The starting design was a 121-residue nanobody (VHH), modelled against a patch of helix and loop on an ArsR family transcriptional regulator from Lysinibacillus.

Target sequence: MTQSAVKYDVFQAIADPTRRNILQILAASDRPISNISEHFAISRTAVVKHLKILEQAELISAEKKGREKIYTLHSERLQEIEDWLQRMVEED

Starting design: QVQLQESGGGLVQAGGSLRLSCAASGRSISNYVVGWFRQAPGKEREFVAAINPSGSETNYADSVKGRFTISRDNAKNTVYLQMNSLKPEDTAVYYCAATESRTFSGPLTYWGQGTQVTVSS

A model of the two together, with the target as the first chain:
């Protein structure tokens, strides 16, 4: 029997403002890590750590195309956030 | 609008020092995070150093820690990169960049034109 893998809660994954900005960048288009990294005044290693957290939350995925990993946003887990927000903005 | 202009690049022997300047015009950058990036021929542009608005927090790439120091003079609207113990591997075009965010989490939106640093052995 396989134990459940540790998965990041989608809300925990988006709590960090850098990770929210990464998601906005990827919403515009798929990007290699070099492009993502150039958007932020932090080390590439720090960007990789953020990407790992987002990937573990299934908000993004990577596909190797030649020598580059290309990251893509996946909107399925974003529906959980949207649903939660809709409940919060609905009146009594 | 903010325009960023780098200066202070040049040719220097290994072990030497240079100080780069990033002068801003058009608007004050005293509330902006400013960073330095570099790009060697045939390589991707990589992060070097960054400084928050007050100068109280800095980030450095591992390859430059202990050798490079970022600082700022908000009265002169200028950010500096002091580069000591230079190595041939530090040869690159150096760019400054800024974000309107007060924190390192904001995306960089303003870029300078770059200044060449060449370290000869």
């Amino acid at each position: 029997m396989t134990q459940s893998a540790v998965k990041y809660d989608v809300f925990q994954a988006i709590a960090d403002p850098t990770r929210r900005n990464i998601l906005q960048i990827l919403a515009a288009s798929d990007r290699p890590i070099s492009n993502i990294s150039e958007h932020f005044a932090i080390s590439r290693t720090a960007v990789v750590k953020h990407l790992k957290i987002l990937e573990q939350a299934e908000l993004i995925s990577a596909e190797k195309k030649g020598r580059e990993k290309i990251y893509t946003l996946h909107s399925e887990r974003l529906q959980e956030i949207e649903d939660w927000l809709q409940r919060m903005v609905e009146e009594d | 609008q903010v325009q960023l202009q780098e200066s202070g690049g040049g040719l220097v022997q290994a072990g030497g020092s240079l100080r780069l300047s990033c002068a801003a015009s058009g608007r004050s950058i005293s509330n902006y995070v400013v960073g330095w990036f570099r790009q060697a021929p045939g390589k991707e542009r990589e992060f070097v150093a960054a400084i928050n608005p007050s100068g109280s927090e800095t980030n450095y790439a591992d390859s430059v820690k202990g050798r490079f120091t970022i600082s700022r003079d908000n009265a002169k609207n200028t950010v500096y990169l002091q580069m000591n113990s230079l190595k041939p591997e530090d040869t690159a075009v150096y760019y400054c960049a800024a974000t309107e965010s007060r924190t390192f989490s904001g995306p960089l939106t303003y870029w300078g034109q770059g200044t060449q640093v060449t370290v000869s052995s």

Residues are numbered sequentially along each chain, not by an antibody scheme. From the binder's framework, E44 lay against target S34 and formed a salt bridge with target R44, while binder R45 rested on target E38. Binder F47 covered the target loop residues A41, I42 and S43, and A50 in CDR2 also met A41. In CDR3, S105 sat against target P17 and T18 and made a backbone hydrogen bond to N21. Binder L108 lay across target H39, F40 and A41, with a hydrogen bond between its main chain and that of H39.

All structures and binding effects described here, however plausible, were computed and not measured.

The first variant carried F104→V in CDR3, and its predicted binding was weaker than that of the starting design. Binder F104 had only grazed target A41 and I42, yet with valine the complex could not be modelled reliably. A short, branched side chain may have been unable to reach this nonpolar patch.

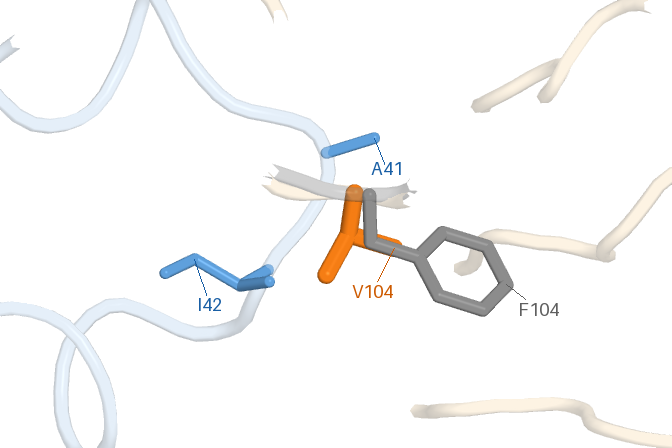
The F104→V swap beside target A41 and I42, with the old side chain in gray, the new one in orange and target residues in blue. Each close-up shows one of several predicted models, with close polar atoms joined by dashes; only those that persist from model to model count as bonds in the text.

Versus the starting design, the F104→L variant was also expected to be the weaker binder. Leucine retained more of the ring's length and hydrophobic bulk than valine, but gave no dependable placement near target A41 and I42. Hydrophobicity alone therefore seemed insufficient here.

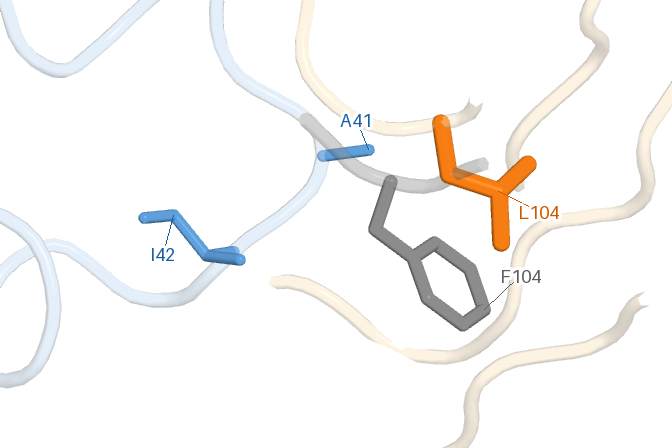
The F104→L swap, shown with target A41 and I42.

The predicted effect of N59→T, in CDR2, was to weaken binding. The asparagine had made marginal contact with target A41 and I42, and the variant's binding mode was uncertain. Threonine is also polar, but it is shorter and lacks the amide, which may have suited the edge of this loop.

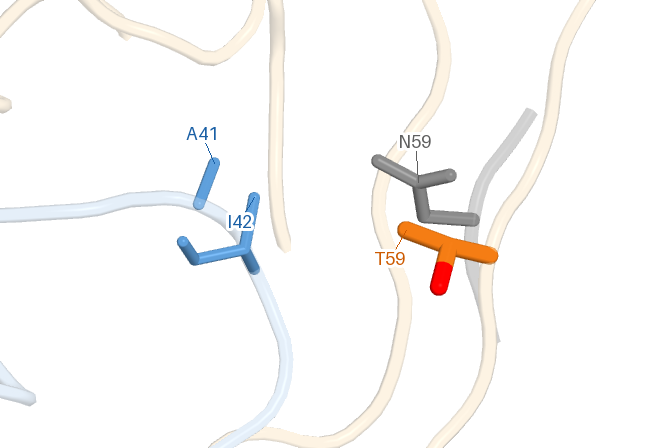
The N59→T swap, shown with target A41 and I42.

A variant combining N59→H in CDR2 with S105→R and L108→E in CDR3 was compared with the starting design, and its computed binding was far worse. No reliable pose emerged. The swaps altered a light contact with target A41 and I42 and put charges where serine had met P17 and T18 and leucine had covered H39, F40 and A41. This variant alone could not apportion the loss.

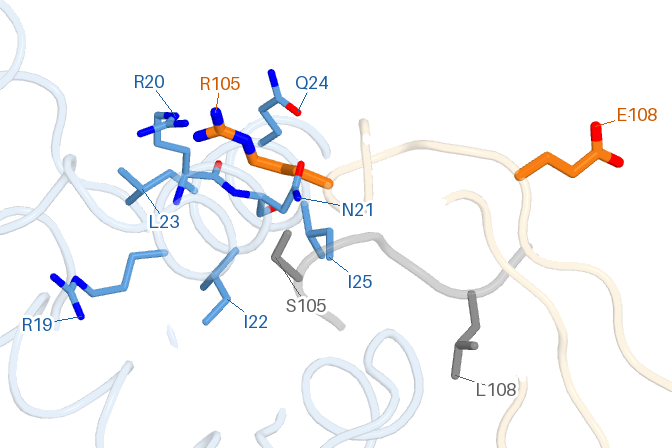
The S105→R and L108→E swaps, with the variant laid onto the earlier design's pose and target R19 through I25 drawn.

In silico, F104→H in CDR3 lowered affinity for the target. Histidine kept a flat ring at the position bordering target A41 and I42, but the binder could no longer be placed with confidence. Together with valine and leucine, it suggested a preference for a ring that is both large and nonpolar.

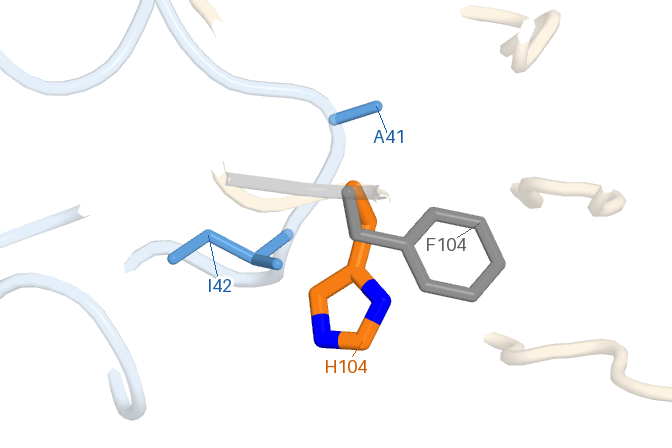
The F104→H swap, shown with target A41 and I42.

With A50→F in CDR2, the modelled complex was likely far looser than that of the starting design. The alanine's methyl group had rested directly on target A41. There was probably no room for a phenyl ring at such close range, although no trustworthy structure was obtained to confirm a clash.

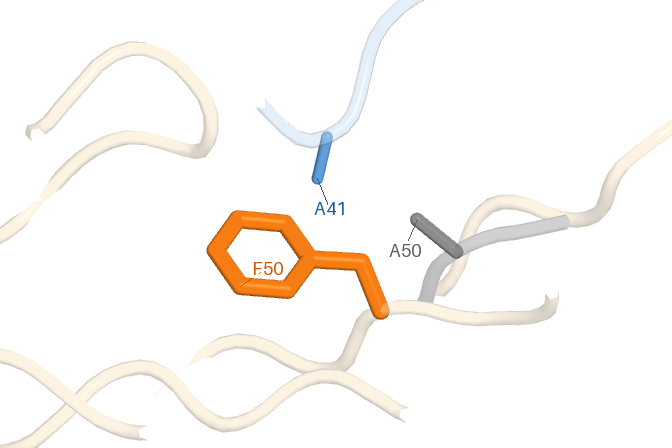
The A50→F swap, shown with target A41.

The S105→R swap in CDR3 was then assessed alone, and predicted binding was far weaker than that of the starting design. Serine had fitted against target P17 and T18 while bonding through the backbone to N21, whereas arginine left the pose unresolved. Its length or charge may have prevented that close approach. This swap was thus sufficient for a large loss without its earlier companions.

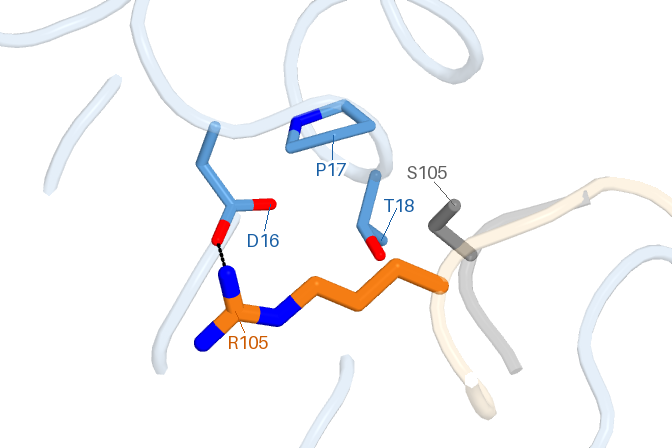
The S105→R swap, shown with target D16, P17 and T18.

Relative to the starting design, the CDR3 variant L108→S was predicted to be a much weaker binder. Serine could in principle keep the main-chain hydrogen bond to target H39, but it offers little surface to lay over H39, F40 and A41. No convincing pose was found, consistent with a need for leucine's nonpolar packing.

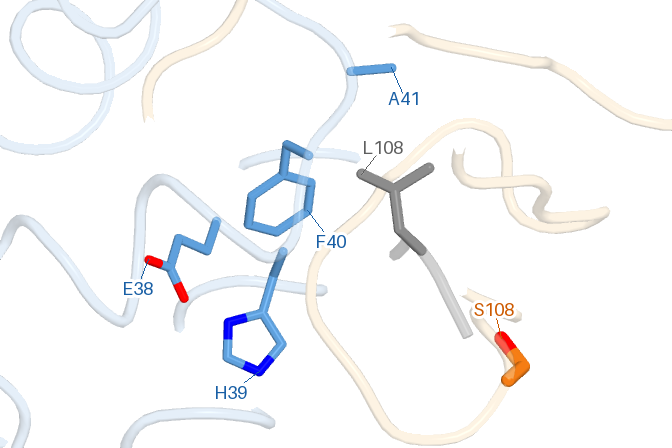
The L108→S swap, with the variant laid onto the earlier design's pose and target E38, H39, F40 and A41 drawn.

What L108→H did to computed binding was weaken it sharply. Histidine supplied bulk that serine lacked, yet its arrangement against target H39, F40 and A41 remained undefined. The two results suggested that this patch called for leucine's shape and hydrophobicity as well as its size.

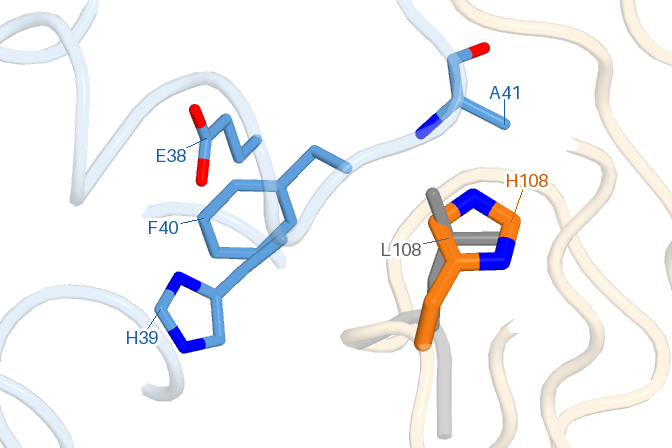
The L108→H swap, shown with target E38, H39, F40 and A41.

The CDR2 variant N59→W was set against the starting design, and its predicted binding was judged far worse. A large ring might have extended the asparagine's slight contact with target A41 and I42, but the model settled on no clear complex. Since the smaller threonine had also lost ground, asparagine's particular length and hydrogen-bonding groups may have mattered, with crowding a further penalty for tryptophan.

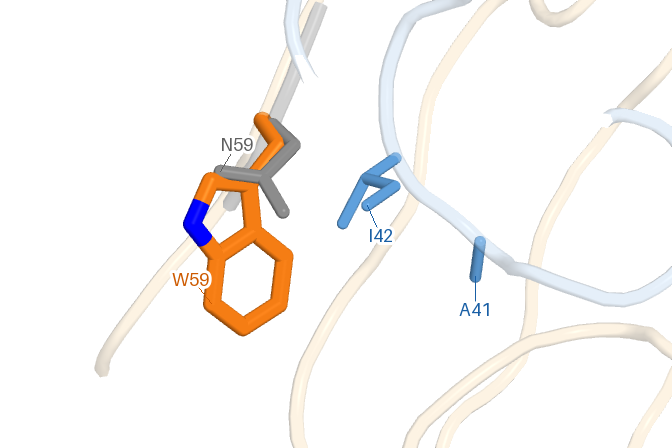
The N59→W swap, with the variant laid onto the earlier design's pose and target A41 and I42 drawn.

In silico, T109→E in CDR3 raised affinity for the target, and this variant became the current lead. Neither threonine nor glutamate made a persistent contact with the target, so the contacts did not explain the gain. An effect on overall charge, or on the loop bearing the neighbouring binder residue L108, was possible.

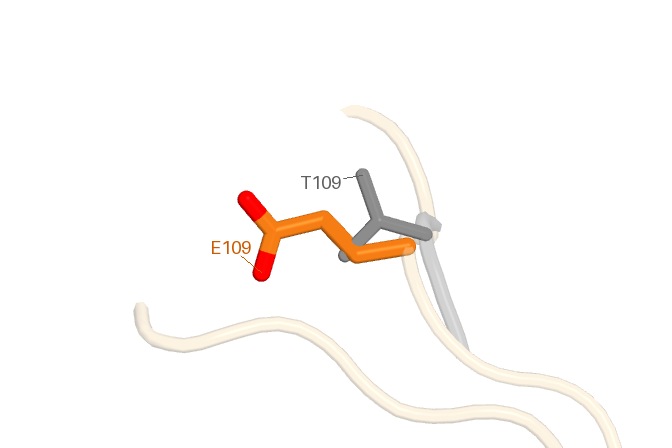
The T109→E swap, with no target residue close enough to be drawn.

When A50→V in CDR2 and S105→N and P107→T in CDR3 were added together, the complex was predicted to be far looser than with the current lead. The original residues had met target A41 (binder A50), P17 and T18 (binder S105) and N21 (binder S105 and P107), and the new contacts could not be established. Enlarging two small side chains and removing a rigid proline could each have disturbed the fit. None of these swaps was kept.

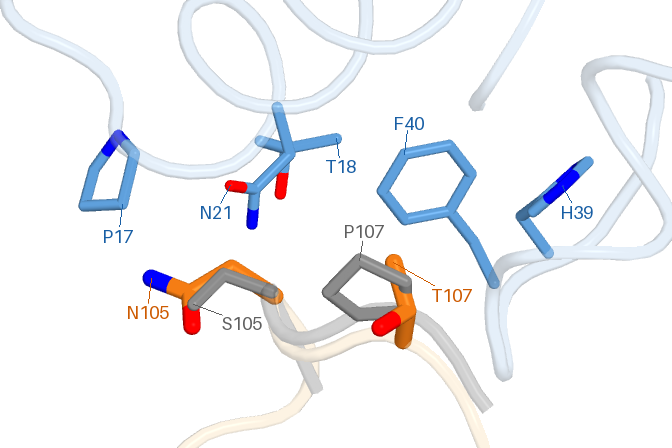
The S105→N and P107→T swaps, shown with target P17, T18, N21, H39 and F40.

The next variant carried E57→D in CDR2 with R102→K and S105→T in CDR3, and its modelled binding was weaker than that of the current lead. Binder positions 57 and 102 had no lasting target contact before or after. T105 preserved the packing on target P17 and the backbone hydrogen bond to N21, but lost T18. Threonine's extra methyl group may have shifted the fit, though the other two swaps could also have contributed.

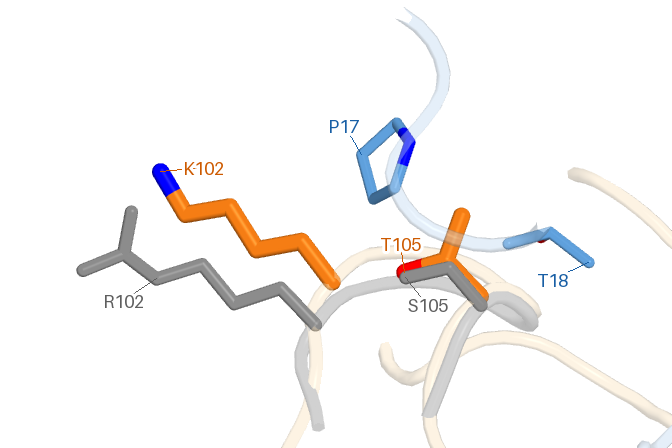
The S105→T and R102→K swaps, shown with target P17 and T18.

Versus the current lead, the CDR3 variant S105→L was expected to bind far more weakly. Serine's defined contacts with target P17, T18 and N21 gave way to an uncertain pose. Because uncharged leucine and charged arginine both fared so poorly, limited space was the simplest shared explanation.

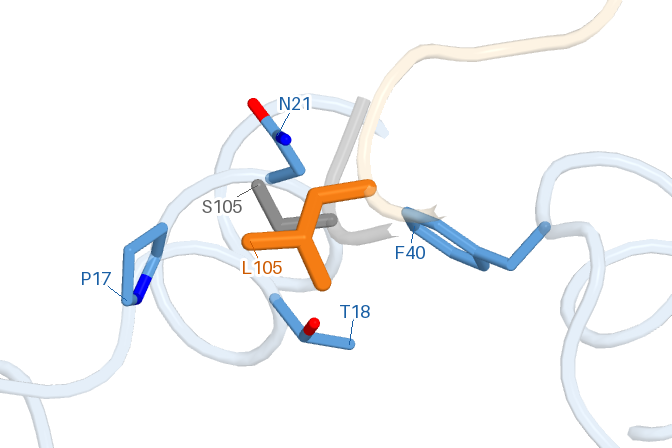
The S105→L swap, shown with target P17, T18, N21 and F40.

The computed effect of T99→V, near the start of CDR3, was to strengthen binding, and the swap joined E109 in the current lead. Neither residue engaged the target consistently, leaving no direct explanation. Valine replaces threonine's hydroxyl with a methyl group at nearly the same size, which might have improved packing within the binder.

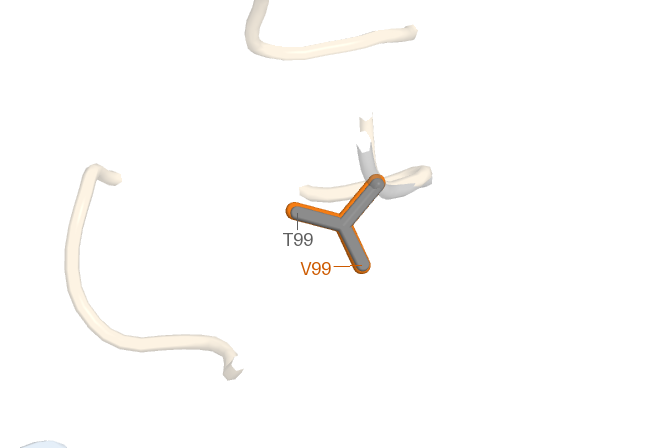
The T99→V swap, with no target residue near enough to be shown.

A variant combining N52→D and P53→S in CDR2 with G106→I in CDR3 was compared with the current lead. Its predicted binding was better, and all three swaps were retained. Binder positions 52 and 53 still made no regular target contact, and I106 only brushed target N21, H39 and F40, as glycine had. Elsewhere, binder R45 gained a salt bridge with target E38. A small adjustment in how the nanobody sat may have helped, but no single swap could be credited.

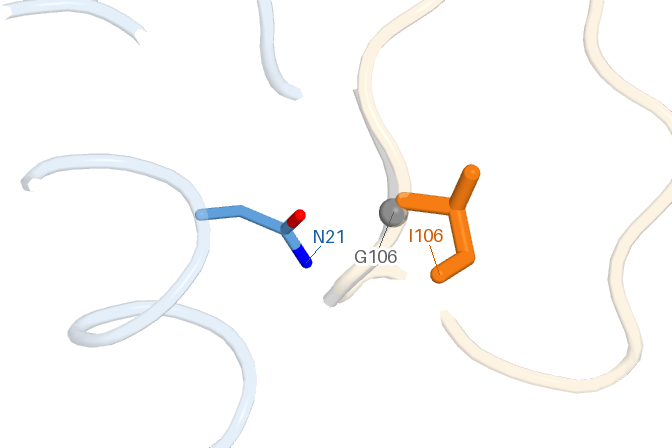
The G106→I swap, shown with target N21.

This variant was the best design overall, carrying N52→D, P53→S, T99→V, G106→I and T109→E. It was predicted to bind far better than the starting design, and its interface was modelled with moderate confidence.

Final design: QVQLQESGGGLVQAGGSLRLSCAASGRSISNYVVGWFRQAPGKEREFVAAIDSSGSETNYADSVKGRFTISRDNAKNTVYLQMNSLKPEDTAVYYCAAVESRTFSIPLEYWGQGTQVTVSS

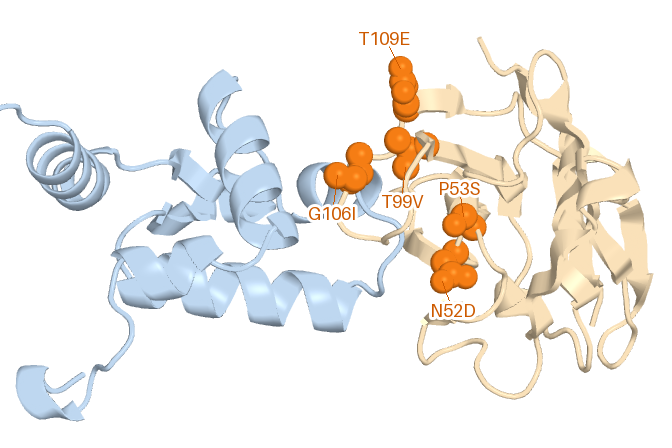
The whole final complex, with the target in pale blue, the binder in pale orange and the side chains that differ from the start as orange spheres.

The original contacts persisted in the final model. In addition, binder F37 met target E38, binder N59 hydrogen-bonded to the backbone of target A41, and binder F104 lay firmly against target A41 and I42. Binder P107 spanned target N21, H39 and F40.

Overall, the predictions favored a binder that covered the target's H39 to S43 stretch with nonpolar side chains: leucine at 108, phenylalanine at 104 and a small alanine at 50, with asparagine at 59 alongside. At target P17, T18 and N21, they favored a small serine at binder position 105. Framework residues supplied aromatic packing (F37, F47) and salt bridges (E44, R45), although these were never varied and binder E44 also lay near the like charge of target E68. The predictions disfavored bulky residues at 50 and 105, polar residues at 108, and every replacement tried at 59 and 104. The predicted gains came from leaving these contacts intact and changing positions that touched the target lightly or not at all.